The target was a helix-turn-helix domain-containing protein from Actinomycetes.

Target sequence: MSAKDVALDEDALAARVGGRLRRLRQDRGLTLAALSRSCGVSVSYLSAVEKGVNHPSLNTLAAITEALGVSIRTVVAEEGQETIRLSAIPRQPSLTAEVSHPLLTLRASIVSAAPGDEGTCPVDLEDRGLFLYVVTGTVVVRVDGTEYSLDAGDALDVTELSEATWRSPVASEVTWVSCPSRRR

Starting binder sequence: SSEEEEVDEDMSEEELQRRIEEAEEELIERGLPEEVSVLQMFYRNDKGGDPRLYLKILIEMLRESQ

Predicted structure:
């Protein structure tokens, strides 16, 4: 190996990966004990991995990420790339694409619809509010039994809902976002 | 052949190493050199590690980098 290749600070990389694993676990509401049971790695070892004290083997890393429901790329991505993700979503009919970073509590999807398409809300609504924005076209959105007709440039937001469905009389593109609502 | 779809388990060590190097190079060309370096670090820490697992991870990452 060239001296240039070994200039990477392995301890710093392990700490970065460990911190991402801890955040992903915490965001999912999992204790170390729960994750330990799911991936078969001891609690003490998981704690040390999250702190960057232990460098996990590739096999152990794969087991942890599988238990967290994330790809290994999510935890090994270039620094800065973890906090910034660029997505290029093809504009084509009848496409739903999740565009939110998995480390955000916000969920976002883009729905591109052909004329006559219909569907359900493409983002998780459990304990969440909804925001949507019509980029192009016209969509009819039904929120808990009430219909709203929206044109390009219109937005709809709802702090509490049980369900949302949509139909697209013409070709449309709509951005759907859900996030936790502030309580009152 | 159908053996390519199921054959990761039957690859010779030489072919497996070639496939690994190809996948690493392709990921680097796609702008993911740091990701490859990090995976290599964890692969090294797995003494006697499973190169079939490593190749599967690299291939999955290639699919994700489309």
């Amino acid at each position: 190996m060239s001296a240039k290749d070994v200039a990477l600070d392995e301890d710093a990389l392990a700490a970065r990966v460990g911190g991402r694993l801890r955040r992903l676990r915490q965001d999912r509401g999992l204790t170390l004990a729960a994750l330990s049971r799911s991936c078969g790695v001891s609690v003490s070892y998981l704690s040390a991995v999250e702190k960057g004290v232990n460098h996990p083997s590739l096999n152990t890393l794969a087991a942890i990420t599988e238990a967290l429901g994330v790809s290994i790329r999510t935890v090994v991505a270039e620094e800065g790339q973890e906090t910034i993700r660029l997505s290029a979503i093809p504009r084509q009919p009848s496409l739903t694409a999740e565009v939110s970073h998995p480390l955000l509590t916000l969920r976002a999807s883009i729905v591109s619809a052909a004329p006559g398409d219909e569907g359900t809300c493409p983002v998780d609504l459990e304990d969440r509010g909804l925001f949507l924005y019509v980029v192009t076209g016209t969509v009819v959105v039904r929120v808990d039994g009430t219909e709203y007709s929206l044109d390009a440039g219109d937005a709809l937001d709802v702090t509490e809902l049980s369900e949302a469905t949509w139909r697209s009389p013409v070709a449309s593109e709509v951005t759907w976002v859900s996030c936790p609502s502030r309580r009152r | 052949s159908s053996e390519e779809e199921e054959v990761d388990e039957d690859m010779s060590e030489e072919e497996l190493q070639r496939r690994i190097e190809e996948a690493e190079e392709e990921l680097i060309e796609r702008g993911l050199p740091e990701e490859v370096s990090v995976l290599q670090m964890f692969y090294r820490n797995d003494k006697g590690g499973d190169p079939r697992l490593y190749l599967k991870i690299l291939i999955e990452m290639l699919r994700e980098s489309q």

Every structure here was computed, and every binding outcome was inferred from those structures, not measured.

The first variant combined F42->Y in the binder's second helix with L53->T in its third. The model suggested that affinity stayed about where it was. Y42 lay against target V17, H55, P56, L58 and L61, just as phenylalanine had, so this largely hydrophobic patch seemed to accept either ring. T53 kept leucine's contact with target N59 and added a hydrogen bond to it. The starting design remained the current lead.

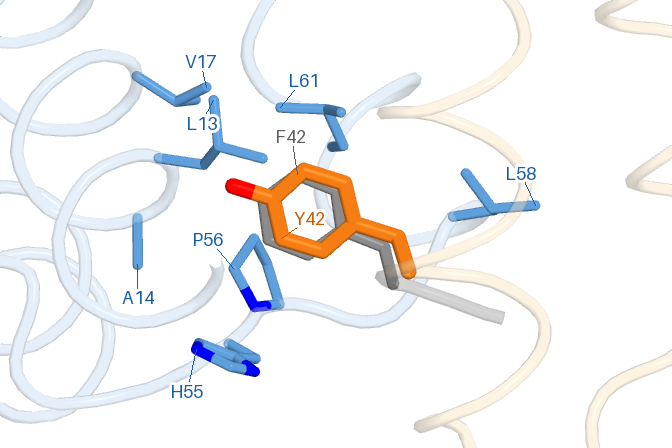
F42->Y near target V17, H55, P56, L58 and L61, with the old side chain gray, the new one orange and target residues blue. Each close-up shows one of several predicted models, with close polar atoms joined by dashes; a bond that most other predictions lack is treated as absent in the text.

Upon the loop mutation D46->E, together with L53->Y, the complex was predicted to form less readily. Binder D46 had rested on target S57, and L53 on target N59. Both replacements were larger and might have crowded these neighboring sites, but the variant could not be placed reliably enough to tell. It was set aside.

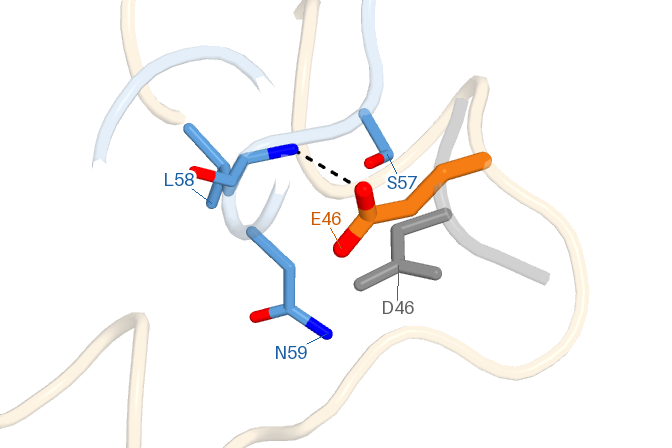
D46->E beside target S57, L58 and N59.

Under E34->A in helix 2 and I57->W in helix 3, predicted binding improved. A34 gave up a salt bridge to target R16, but also removed a negative charge from beside target E78. W57 kept isoleucine's contacts with target L58 and I72 and reached L61 and A62 as well. Binder D46 also gained a hydrogen bond to the backbone of target L58. Less repulsion or more hydrophobic burial could each explain the gain, and both mutations entered the current lead.

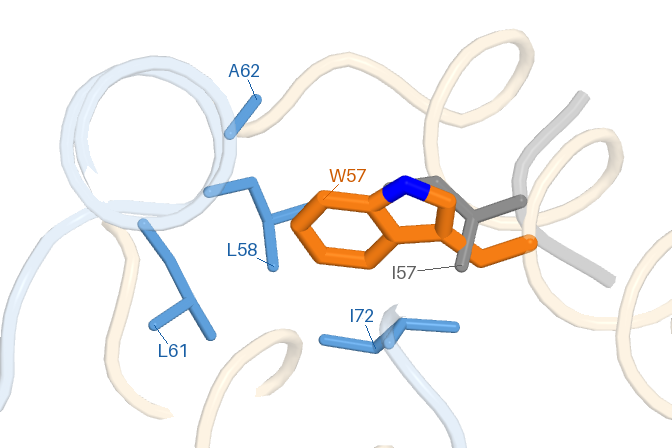
I57->W among target L58, L61, A62 and I72.

Next came S37->A in helix 2 with D46->S, which the model suggested left affinity far lower. A37 settled against target V6 and A7, where serine had only grazed V6. S46 still touched target S57 but lost aspartate's packing and backbone hydrogen bond at L58. That loss may have contributed, though it hardly explained so large a drop. Neither mutation was kept.

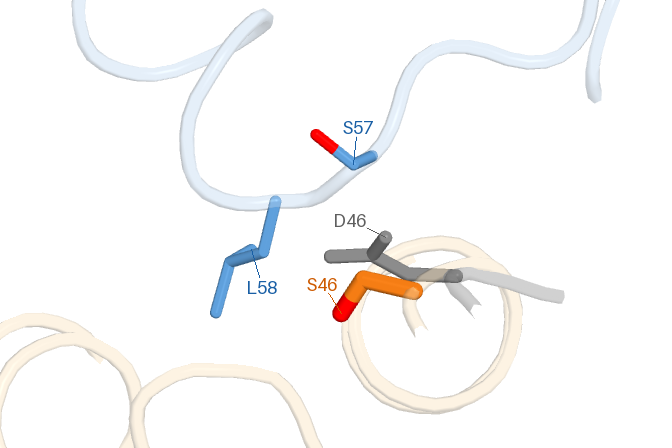
D46->S next to target S57 and L58.

Upon Y54->L and S65->D, both in helix 3, the modelled complex formed much less readily. In the current lead, Y54 only brushed target L58, and S65 only brushed target R73. An aspartate near an arginine might look attractive, but no dependable binding mode emerged. Such faint original contacts did not account for the result, and the variant was dropped.

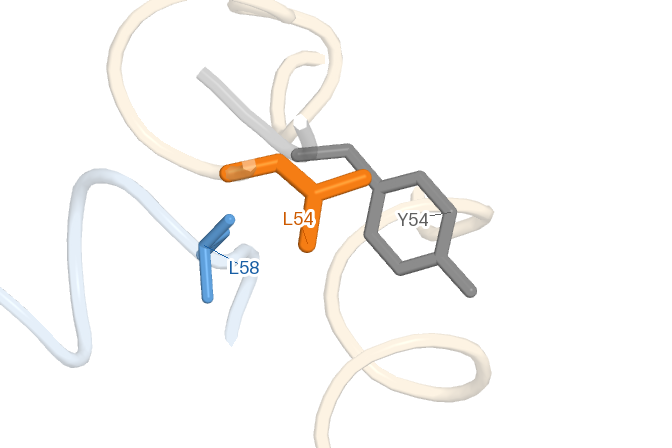
Y54->L near target L58.

Binding under S37->A, M41->Y and M61->V was predicted to be impaired. A37 touched target V6. In helix 2, Y41 retained methionine's contacts with target E10 and L13 and added a hydrogen bond to H55. In helix 3, the shorter V61 kept target R73 but no longer reached I72 or V76. Binder V38 also lost target L13, and binder R44 its salt bridge to E10. These losses plausibly outweighed the new bond, and the current lead stood.

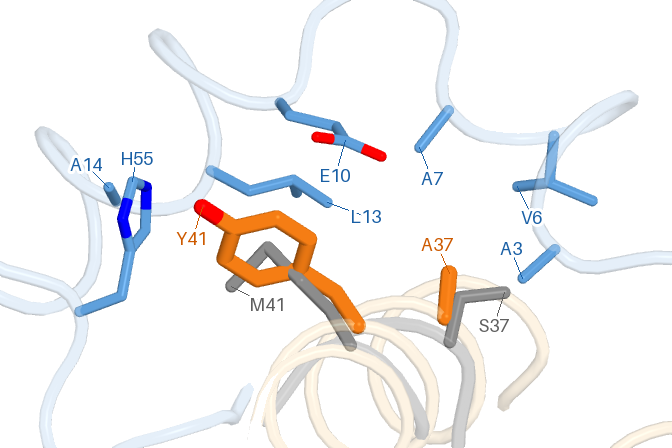
M41->Y and S37->A with target V6, E10, L13 and H55.

The model suggested that L32->Y, in the loop before helix 2, and W57->V together lowered affinity. Y32 packed against and hydrogen-bonded to target R73, which leucine had scarcely met. V57 retained only I72 from tryptophan's hydrophobic patch on the target, and binder D46 lost its hold on target L58. The smaller side chain may have left a gap in this setting, though its effect was not isolated. The pair was discarded.

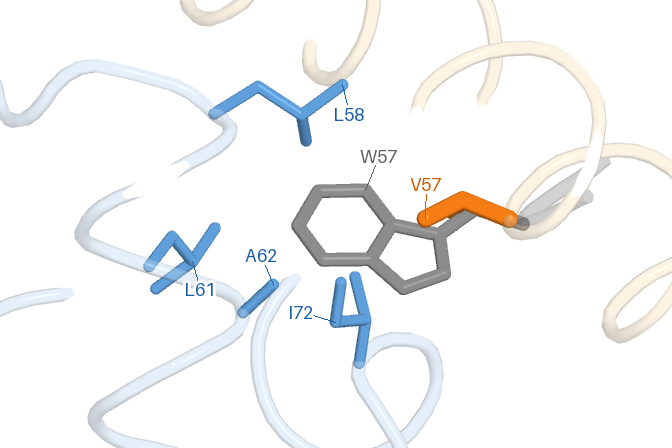
W57->V facing target L58, L61, A62 and I72.

Upon L32->W, Y43->Q and D46->T, the complex was expected to form far less readily. L32 had been at the fringe of target R73, while Y43 in helix 2 and D46 both lay against target L58. Trading an aromatic ring for a polar amide could have weakened the cover over that leucine, but the predicted arrangement was too uncertain to assign a cause. None was retained.

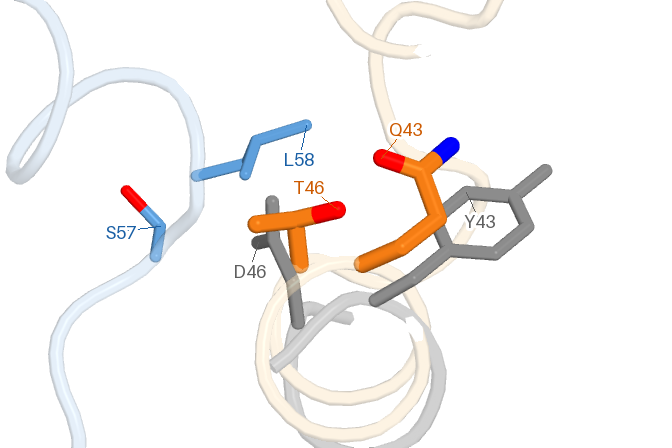
D46->T and Y43->Q near target S57 and L58.

With V38->A and M41->F in helix 2, plus D46->S, predicted binding was impaired. A38 still met target L13 and V76. F41 added target L8 and H55 to methionine's contacts, although its ring had no hydroxyl to offer the histidine. S46 kept the backbone hydrogen bond to target L58 but stopped packing against that residue, and binder M61 lost target I72. These mixed changes gave no clear explanation, and the current lead was unchanged.

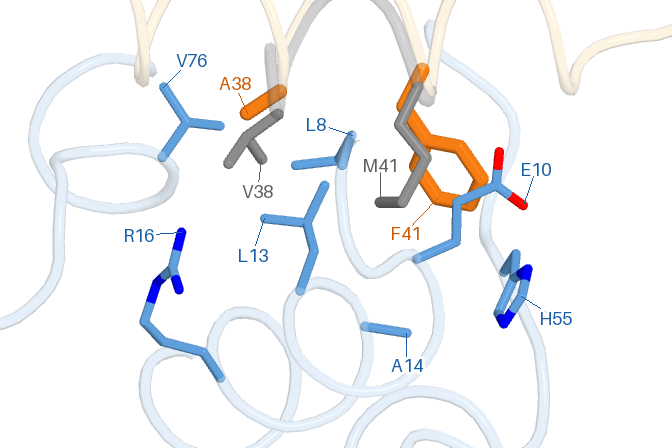
M41->F and V38->A with target L8, E10, L13, H55 and V76.

The model suggested that V38->A, M41->Y and W57->V together raised affinity. A38 kept target L13 but released V76, and V57 again touched only target I72. Y41 left target L13, packed against L8, E10 and H55, and hydrogen-bonded to H55. Meanwhile binder F42 gained target L13 and L58, including a hydrogen bond between its backbone and that of L58. The smaller residues at 38 and 57 may have let the rings seat more closely. Each mutation had appeared in a variant predicted to be weaker, so context evidently mattered. This trio became the current lead.

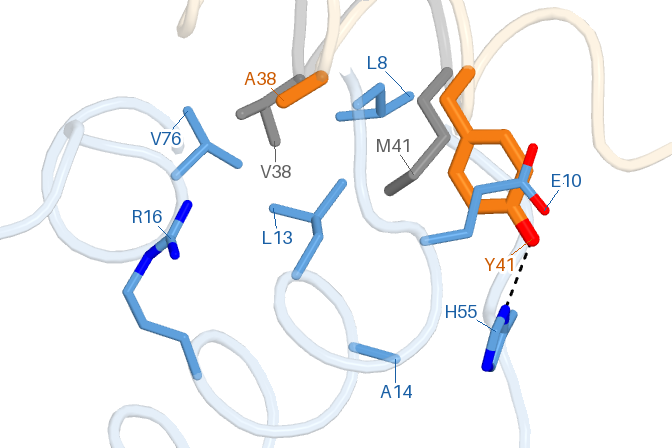
M41->Y and V38->A beside target L8, E10, L13, H55 and V76.

Upon E35->S and L39->V in helix 2, the modelled complex formed about as readily as before. S35 removed a negative charge near target E78, but lost a hydrogen bond to that residue's backbone and most of the packing on V76 and A77. V39 sat against target L58, which leucine had merely skimmed. Gains and losses may have cancelled, and the pair was not adopted.

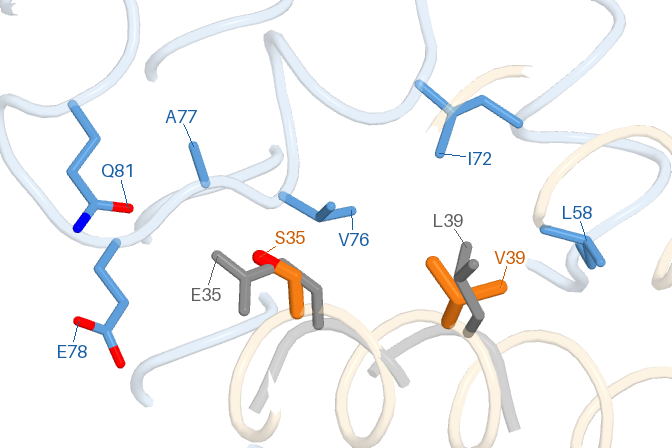
E35->S and L39->V near target L58, V76, A77 and E78.

Predicted binding was essentially preserved under A34->I, N45->V and L53->S. I34 touched target E78 as alanine had. In helix 2, V45 exchanged asparagine's hydrogen bond to the backbone of target P56 for packing on P56 and S57. S53 largely withdrew from target N59 and A62, which leucine had covered. The trade brought no evident benefit, so the current lead stayed.

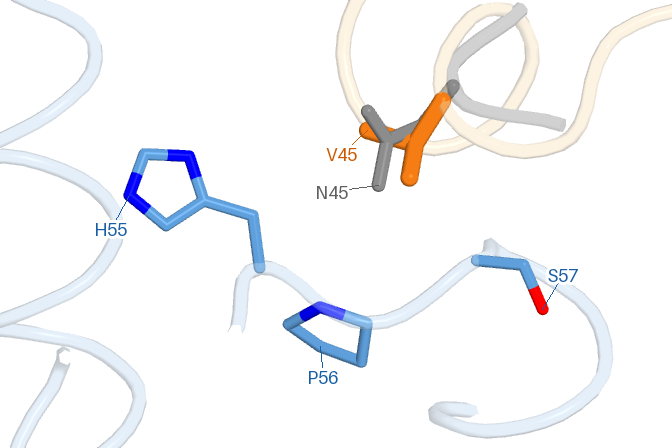
N45->V alongside target H55, P56 and S57.

The model suggested that L39->V with N45->L left affinity higher than before. V39 again met target L58, as did binder V57. L45 gave up the backbone hydrogen bond to target P56 and lay across H55 and S57. Binder E35 traded its hydrogen bond to the backbone of target E78 for a salt bridge with R73. Leucine's reach may have suited this target loop, but neither mutation was tested alone. Both were carried into the current lead.

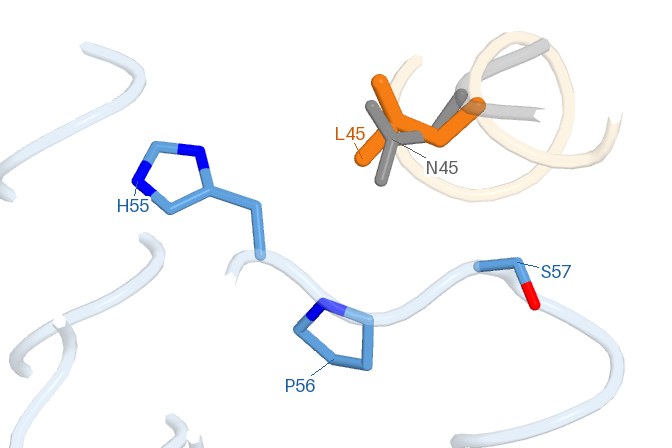
N45->L alongside target H55, P56 and S57.

Upon P33->A and S37->A, early in helix 2, the complex was computed to form about as readily. A33 loosened proline's contact with target V6, while A37 picked up V6 and surrendered serine's hydrogen bond to the backbone of target A3. Binder E35 swung from target R73 back to E78. This edge of the interface appeared tolerant, and neither change was kept.

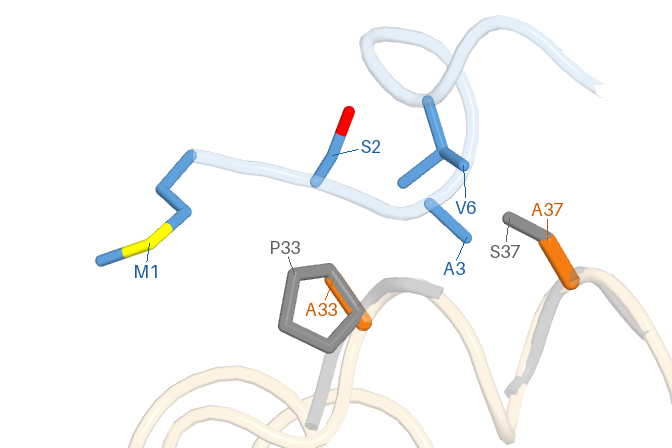
P33->A and S37->A near target M1, S2, A3 and V6.

Under F42->L and Y54->V, predicted binding was impaired. F42 had spanned target L13, V17, P56, L58, L61 and V76. L42 kept the backbone hydrogen bond but packed only against H55 and L58, and V54 all but lost tyrosine's contact with target L58. Binder Y41 also lost its hydrogen bond to target H55. The smaller side chains probably left the hydrophobic surface underfilled, and the variant was passed over.

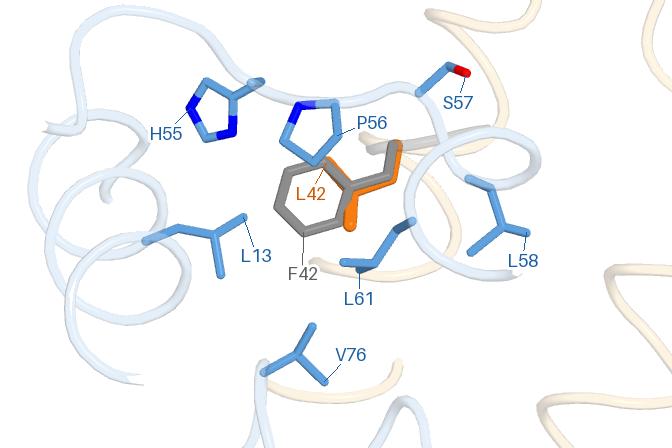
F42->L among target L13, H55, P56, L58, L61 and V76.

The model suggested that P33->A, with D46->S and K47->P in the loop after helix 2, left affinity roughly unchanged. A33 only skimmed target A3 and V6, where proline had packed on V6. S46 replaced aspartate's packing on target S57 and N59 with a hydrogen bond to N59, and binder position 47 made no lasting contact before or after. Serine at 46 thus seemed acceptable in this setting, but the current lead was retained.

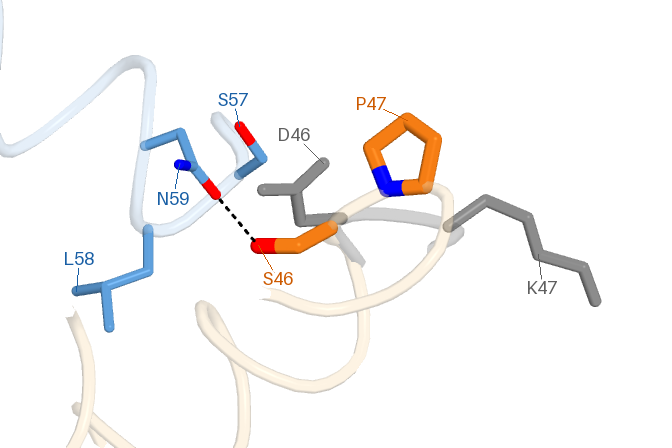
D46->S and K47->P near target S57, L58 and N59.

The best design overall carried E34->A, V38->A, L39->V, M41->Y, N45->L and I57->V, the last by way of tryptophan. It was predicted to bind far better than the starting design, with a confidently modelled interface.

Final binder sequence: SSEEEEVDEDMSEEELQRRIEEAEEELIERGLPAEVSAVQYFYRLDKGGDPRLYLKVLIEMLRESQ

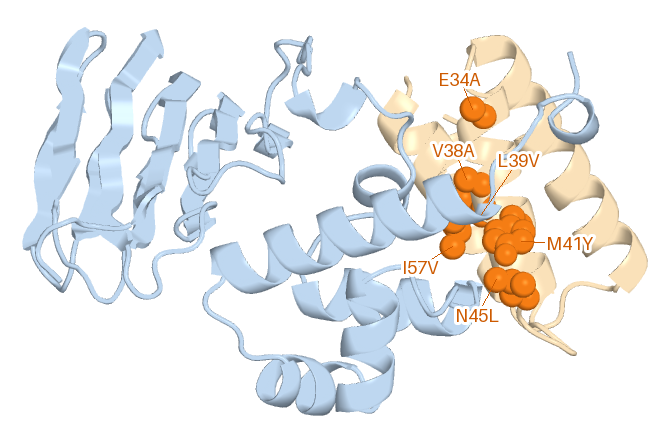
The final complex, with the target pale blue, the binder pale orange and side chains that differ from the start as orange spheres.

For this target, the predictions favored an aromatic ring at binder position 42, filling the hydrophobic patch around target L13, V17, L58 and L61. Beside it they favored tyrosine at 41, hydrogen-bonded to target H55, and leucine at 45, across H55 and S57. Small hydrophobic side chains at binder 38, 39 and 57 suited that arrangement, with V39, Y43, Y54 and V57 surrounding target L58. At the edge, they favored an uncharged residue at binder 34, near target E78.

Variants that gave up the rings at binder 42, 43 or 54, shortened M61, or enlarged L32 were predicted to bind less well, and replacing D46 never accompanied a gain. Those changes are the ones to avoid first, although each was tried only in combination. Throughout, the predictions appeared to favor side chains that fitted together over any single added contact.